The target is an ester cyclase from Actinomycetes.

Target sequence: MAELSDEGSKLVRTYYEQFLTAPGDLRIADEILAPDVVFDNPISPDGIHGLPAYKEFALRWYGGFPDRVFTIDELLEQEDKVAASFTITGTHRGVFMGAAPTGERITVRGMNIFRIEEGRIKEVHAFFDPRQLLGPLGLGA

Starting nanobody, numbered sequentially along the chain: QVQLQESGGGLVQAGGSLRLSCAASGSIISDYQVGWYRQAPGKQREFVAISYAEYTLYAGSVKGRFTISRDNAKNTVYLQMNSLEPEDTAVYYCNVVIDSKQYWGQGTQVTVSA

Here is the predicted structure of the unmutated complex.
Amino acid sequence: MAELSDEGSKLVRTYYEQFLTAPGDLRIADEILAPDVVFDNPISPDGIHGLPAYKEFALRWYGGFPDRVFTIDELLEQEDKVAASFTITGTHRGVFMGAAPTGERITVRGMNIFRIEEGRIKEVHAFFDPRQLLGPLGLGA
Amino acid sequence: QVQLQESGGGLVQAGGSLRLSCAASGSIISDYQVGWYRQAPGKQREFVAISYAEYTLYAGSVKGRFTISRDNAKNTVYLQMNSLEPEDTAVYYCNVVIDSKQYWGQGTQVTVSA
Repeated sequence: MAELSDEGSKLVRTYYEQFLTAPGDLRIADEILAPDVVFDNPISPDGIHGLPAYKEFALRWYGGFPDRVFTIDELLEQEDKVAASFTITGTHRGVFMGAAPTGERITVRGMNIFRIEEGRIKEVHAFFDPRQLLGPLGLGA
Repeated sequence: QVQLQESGGGLVQAGGSLRLSCAASGSIISDYQVGWYRQAPGKQREFVAISYAEYTLYAGSVKGRFTISRDNAKNTVYLQMNSLEPEDTAVYYCNVVIDSKQYWGQGTQVTVSA
């Protein structure tokens, strides 16, 4: 059995609770993400690469869903990886992916696998059904 | 710690301009996320503008009309509000985030008459 560490778990809790959940703190990205971080997710076909792009990704959520909550449902850590299942809730009150605000509520369930390197999140791999996000906004997956 | 004091609110006719100021004391705010929020009567507080380093974000309803800026020598944040509309009537709050803790000013009233 690998020795359990809570360093990765602390980074991942900070990621959801302080960086992404409203009101959010964009400075957290500079503290917890690697400068060359990669984010692979179902709604960004080329991925998100590096700190500048990651902060712009976060700003889209900040603007689109000002009341957003990213809840960790389960969190498992082994070696340099953290798996977290999550639930995102929010109200579409700003432009998001080209959609003007609809006032619709979203509930998105999914999972992220994080790879930790040198005390920072280096990779994020997201798995969720994009219809849960795009459908309520009137967008196609 | 940090204390925030807004000023510059008032009564203005539609189409007019105002500049809000938020003076910070007790901490240097130049390296932290700052923002402006507003609350109209009977409504929830809503985001207006956020600034961190070279990044800015505006609510869609104010984009192109409002500008957030800073004067780090004065430890002050500004909101320039142009082309004001009656729907902009609200109490405007300054915000800074230090070590993931939110700090708020007391607010300044902006009233836009038709």

All structures and binding outcomes here are computational predictions, and none has been measured.

What happens when the nanobody's CDR2 takes Y52N, Y55R, T56I and L57E together?

Prediction: The variant is predicted to bind far worse than the starting design, our first reference. In that design, Y52 lies against the target's L26 and R27 and hydrogen-bonds to its D30. Y55 covers the target's L26, K55, E56 and L59, L57 meets its L59 and Y62, and T56 makes no lasting contact. The variant has no reliable pose. Putting charges against target leucines may be costly, but no single swap can be blamed.

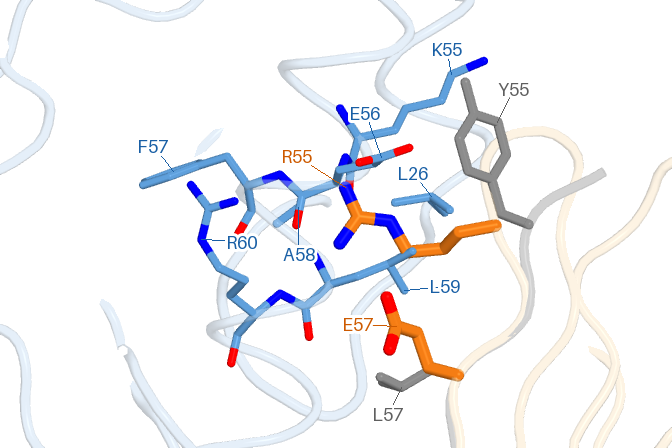
Y55R and L57E, overlaid on the reference pose near target L26, K55 and L59, with old side chains gray, new ones orange and target residues blue. These views use one predicted model apiece and draw its polar contacts as dashes; the discussion ignores those that don't recur across predictions.

What does S100R do in CDR3?

Prediction: It is far inferior by the score. The small serine rests against the target's helical Q18 and hydrogen-bonds to it. With the long, positive arginine, the model finds no dependable binding arrangement, so there are no new contacts to explain the loss.

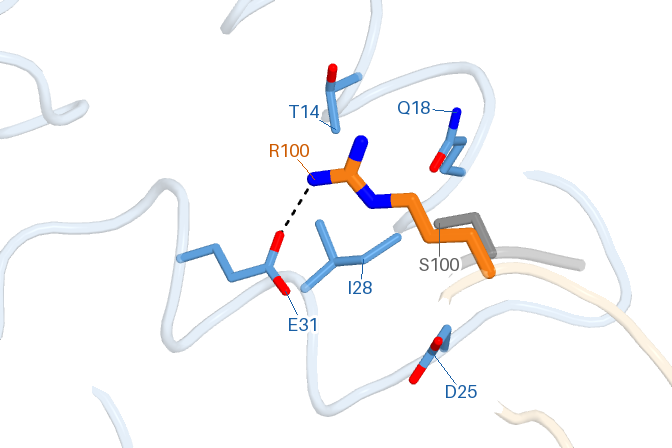
S100R near target T14, Q18, I28 and E31.

How does L57F fare in CDR2?

Prediction: This swap is predicted to bind worse. Leucine touches the target's L59 and Y62, while phenylalanine keeps L59 and trades Y62 for R60. Nearby, the binder's Y55 leaves target L26 and L59 and meets P52. The binder's Y32 and Q44 gain hydrogen bonds to target R27 and R93, respectively, but its D31 loses the one to R27. The ring seems to rearrange this interface at a net cost.

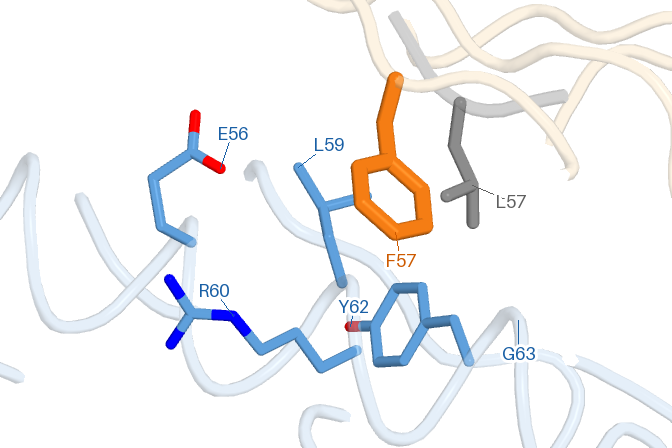
L57F beside target L59, R60 and Y62.

What about I98V, which trims a methyl group from CDR3?

Prediction: It is predicted to destabilize the complex greatly. I98 has no stable contact with the target, yet the valine variant cannot be placed with confidence. The contacts do not account for this.

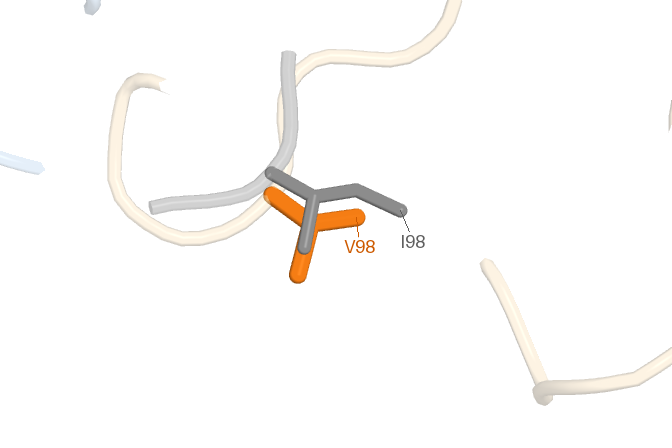
I98V, with no target residue close enough to draw.

What comes of pairing D31Q and Y32E in CDR1 with Y52W and T56M in CDR2?

Prediction: Computed binding is far worse, and no trustworthy pose emerges. In the reference, the binder's D31, Y32 and Y52 gather around the target's helical R27, D31 through a backbone hydrogen bond and the tyrosines through packing. T56 stands clear. Tryptophan is bulkier and lacks the hydroxyl that tyrosine can offer target D30, though its share of the loss is unknown.

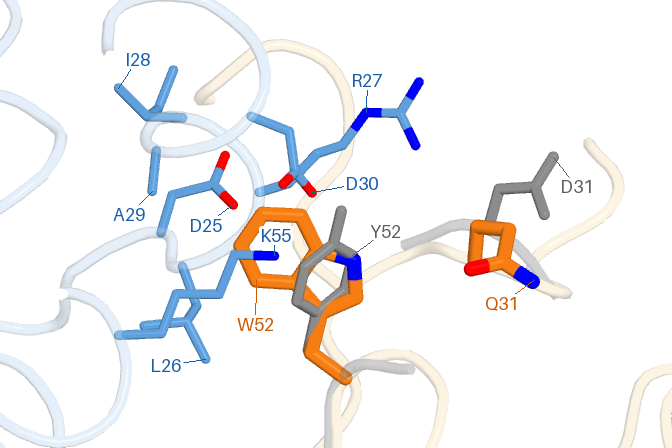
Y52W and D31Q, overlaid on the reference pose around target L26, R27 and D30.

How does the nanobody respond to Y52F, Y55L and L57G in CDR2, plus V97P in CDR3?

Prediction: The set is far inferior by the score, with an uncertain pose. Phenylalanine has no hydroxyl for target D30, and glycine leaves no side chain to cover target L59 and Y62. Leucine shrinks position 55, while proline constrains the backbone where V97 meets the target's loop residue D25. Any of these could contribute.

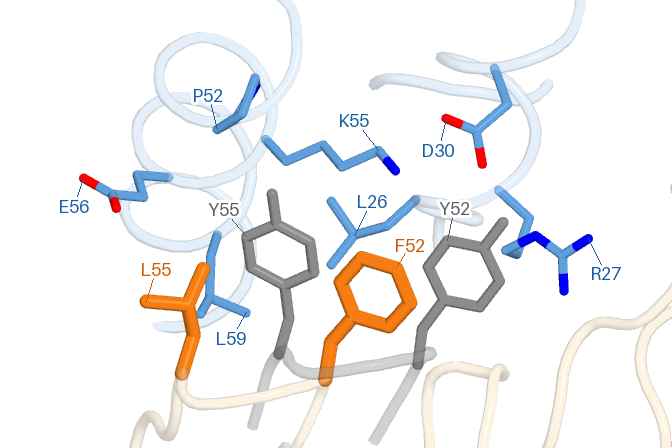
Y55L and Y52F near target L26, R27, D30 and L59.

What is the effect of Y32D in CDR1?

Prediction: The swap is predicted to bind far worse. Y32 lays its ring against the target's R27. Aspartate could in principle pair with that positive charge, but it gives up the ring's broad surface, and this variant yields no convincing pose in which to see such a pair.

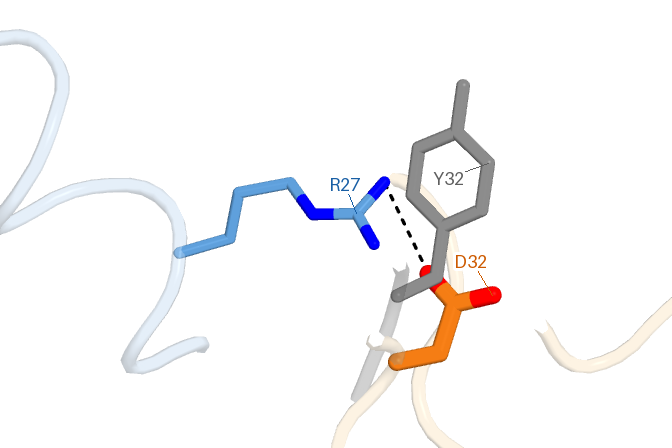
Y32D beside target R27.

What does A53K do in CDR2?

Prediction: It is predicted to stabilize the complex, and K53 is carried forward in the new reference. Alanine makes no steady contact here, whereas lysine is long enough to form a salt bridge with the target's helical D30. The gain probably comes from adding a complementary charge at an unused position, while the neighboring Y52 keeps its own hydrogen bond to D30.

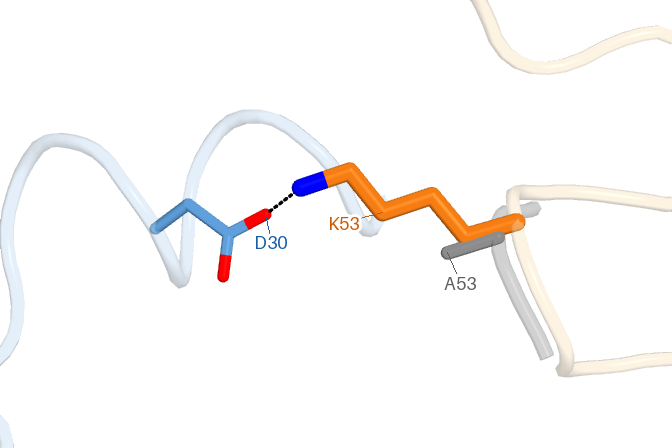
A53K beside target D30.

With K53 in place, what follows from D31T, L57I, V97M and S100R?

Prediction: Binding is predicted to be far worse. These swaps span all three CDRs. In the reference, D31 bonds to target R27, L57 covers target L59, Y62 and G63, V97 touches target D25, and S100 bonds to target Q18. The variant does not settle into a credible pose, and the effects of its swaps cannot be separated.

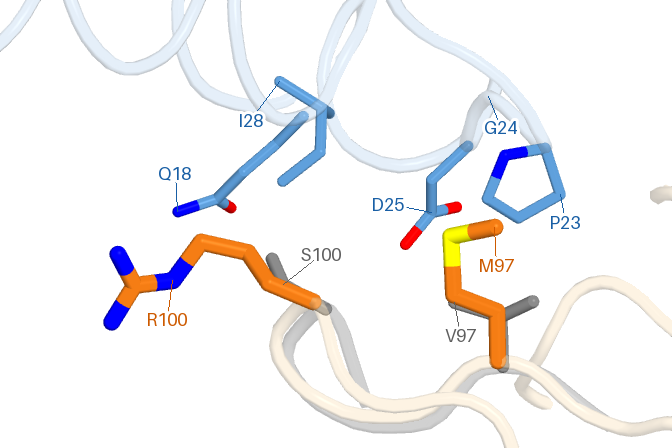
S100R and V97M, overlaid on the reference pose near target Q18, D25 and I28.

How about D31L in CDR1 with Y52N, Y55F and L57M in CDR2?

Prediction: This variant is far inferior by the score and has no well-defined pose. Phenylalanine and methionine keep positions 55 and 57 hydrophobic, as seems reasonable beside target L59. However, asparagine removes the ring that lies on target L26 and R27, and leucine removes a negative charge near R27. Those are plausible costs, neither tested alone.

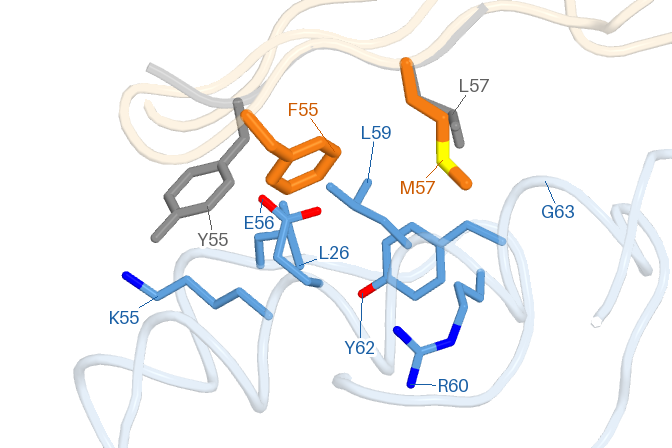
Y55F and L57M, overlaid on the reference pose by target L26, L59 and Y62.

What does S100R do by itself on the reference containing K53?

Prediction: Here it is predicted to bind better, and R100 joins the reference. Serine reaches only the target's Q18. Arginine gives up that hydrogen bond but lies along target T14, Q18 and I28, hydrogen-bonds to T14 and forms a salt bridge with E31. Its long stem and charged tip seem well suited to this helical surface.

The same swap fares badly on the starting design, which differs only at position 53. Perhaps K53 steadies the pose enough for arginine to find its partners.

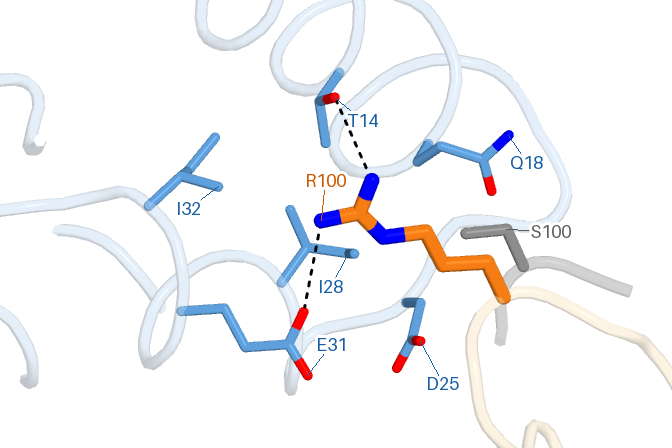
S100R among target T14, Q18, I28 and E31.

What happens with Q33D in CDR1, Y52F in CDR2, and R100Q and Q102K in CDR3?

Prediction: Together they are predicted to destabilize the complex greatly, leaving its pose unresolved. The binder's Q33 hydrogen-bonds to the backbone of target G24 and L26, and aspartate would put a shorter, negative side chain beside target D25. The other swaps remove the hydroxyl that bonds to target D30, remove the charge paired with target E31, and add a charge where Q102 touches target P23. Several polar contacts are at risk at once.

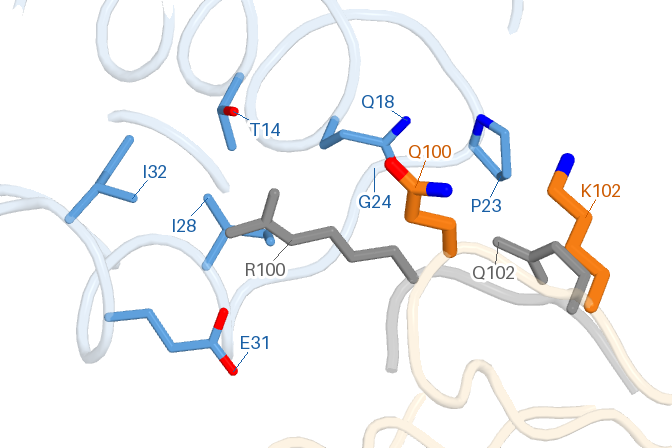
R100Q and Q102K, overlaid on the reference pose near target Q18, P23 and E31.

How does Y32D behave alongside K53 and R100?

Prediction: It is again far inferior by the score. This time there is a pose to inspect, and a salt bridge to target R27 replaces the tyrosine's packing. The binder also gains contacts from F47 to target G63, I50 to target Y62, and Q102 to the backbone of target G24. However, its Y55 leaves target L26, its L57 leaves target Y62, and its R100 loses the hydrogen bond to target T14. An attractive charge pair apparently cannot make up for the rest of the shift.

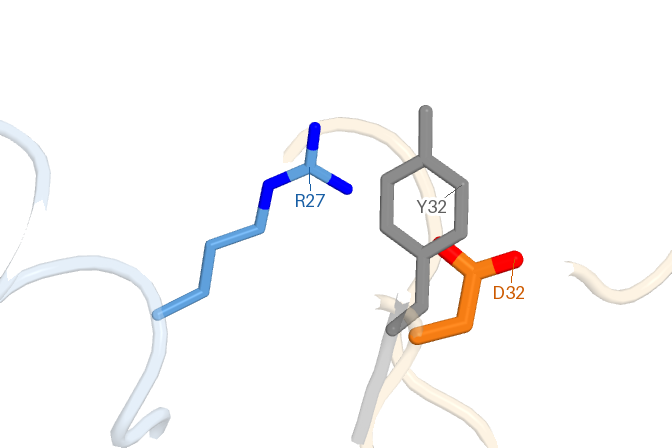
Y32D facing target R27.

What does I28D do in the nanobody's CDR1?

Prediction: Computed binding is about the same, so the reference keeps its isoleucine. Neither side chain engages the target consistently, which may be why so large a change in chemistry matters so little.

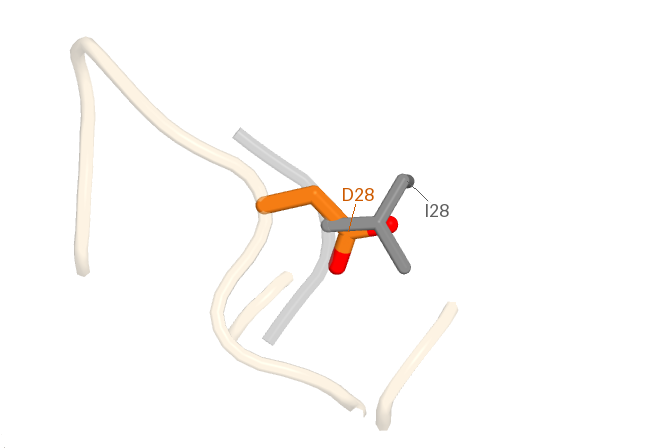
The binder's I28D, with no target residue within drawing range.

What results from Y32S, Y55R, T56L and R100N, spread over the three CDRs?

Prediction: The variant is predicted to bind far worse and cannot be positioned reliably. Serine removes the ring against target R27, and arginine brings a positive charge toward target K55. Asparagine lacks the reach and charge that R100 offers target E31. T56 only grazes target L59. The electrostatics look less favorable, but no swap is isolated.

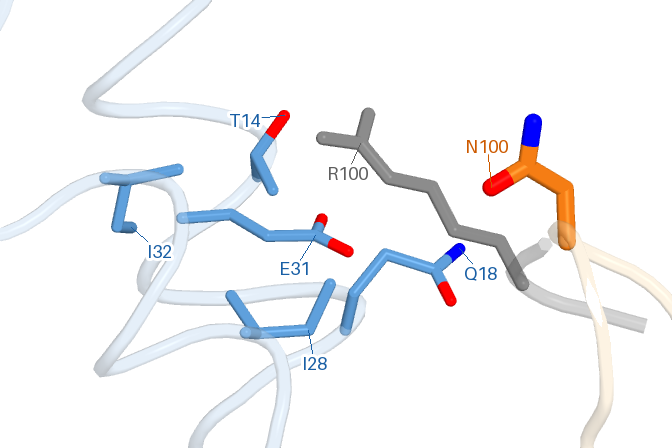
R100N, overlaid on the reference pose near target T14, Q18, I28 and E31.

What happens when Y32D, Y55I, L57F and I98V are combined?

Prediction: The combination is superior by the score, and all four swaps are carried forward. D32 replaces tyrosine's packing on target R27 with a salt bridge. In CDR2, I55 keeps only target K55 from the tyrosine's wider footprint, and F57 keeps only target L59. V98, like I98, stays off the target. The binder's I50 and framework F47 now cover target Y62 and G63, and framework E46 forms a salt bridge with the target's loop residue R93. R100 loses its hydrogen bond to target T14.

Y32D, L57F and I98V each fare worse alone on earlier references, and Y55I is never tested alone. The smaller residue at 55 may accommodate the ring at 57 and help the framework approach, but the credit belongs to the set.

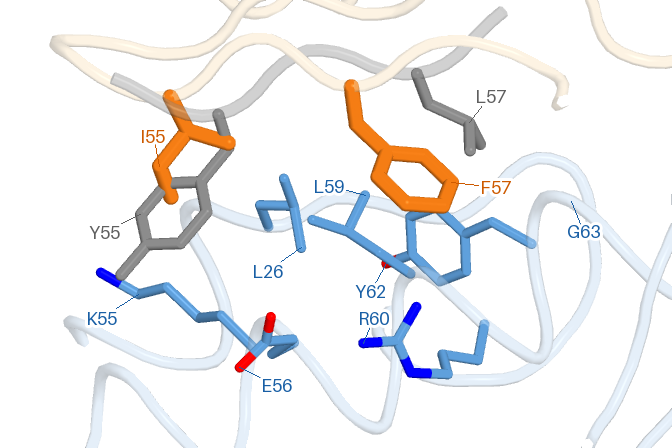
Y55I and L57F near target K55, L59, Y62 and G63.

This is the best design overall. It carries Y32D, A53K, Y55I, L57F, I98V and S100R, has a confidently modelled interface, and is predicted to bind far better than the start.

Final nanobody: QVQLQESGGGLVQAGGSLRLSCAASGSIISDDQVGWYRQAPGKQREFVAISYKEITFYAGSVKGRFTISRDNAKNTVYLQMNSLEPEDTAVYYCNVVVDRKQYWGQGTQVTVSA

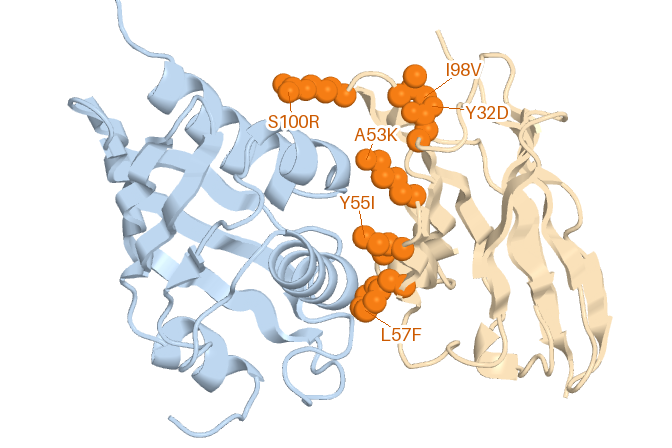
The whole final complex, with the target pale blue, the binder pale orange and side chains that differ from the start as orange spheres.

So what does this target want? The predictions most clearly favor long, positive side chains that reach its helical acids: binder K53 for target D30 and, with K53 present, binder R100 for target E31. They also favor keeping Y52, with its ring on target L26 and R27 and its hydrogen bond to D30. Every variant replacing it fares badly, though all carry other swaps. The binder's D31 stays at target R27, while Q33, V97 and Q102 hold the target's loop from P23 to D25, with the glutamines supplying backbone hydrogen bonds.

On the target's K55, L59, Y62 and G63, the best model uses hydrophobic side chains at binder positions 55, 57, 50 and 47, with acidic E46 nearby for target R93. The predictions argue against sets that put charges at 55 or 57 or strip several polar contacts at once. They also discourage adopting D32, F57 or V98 singly, since these are favored only together and alongside I55.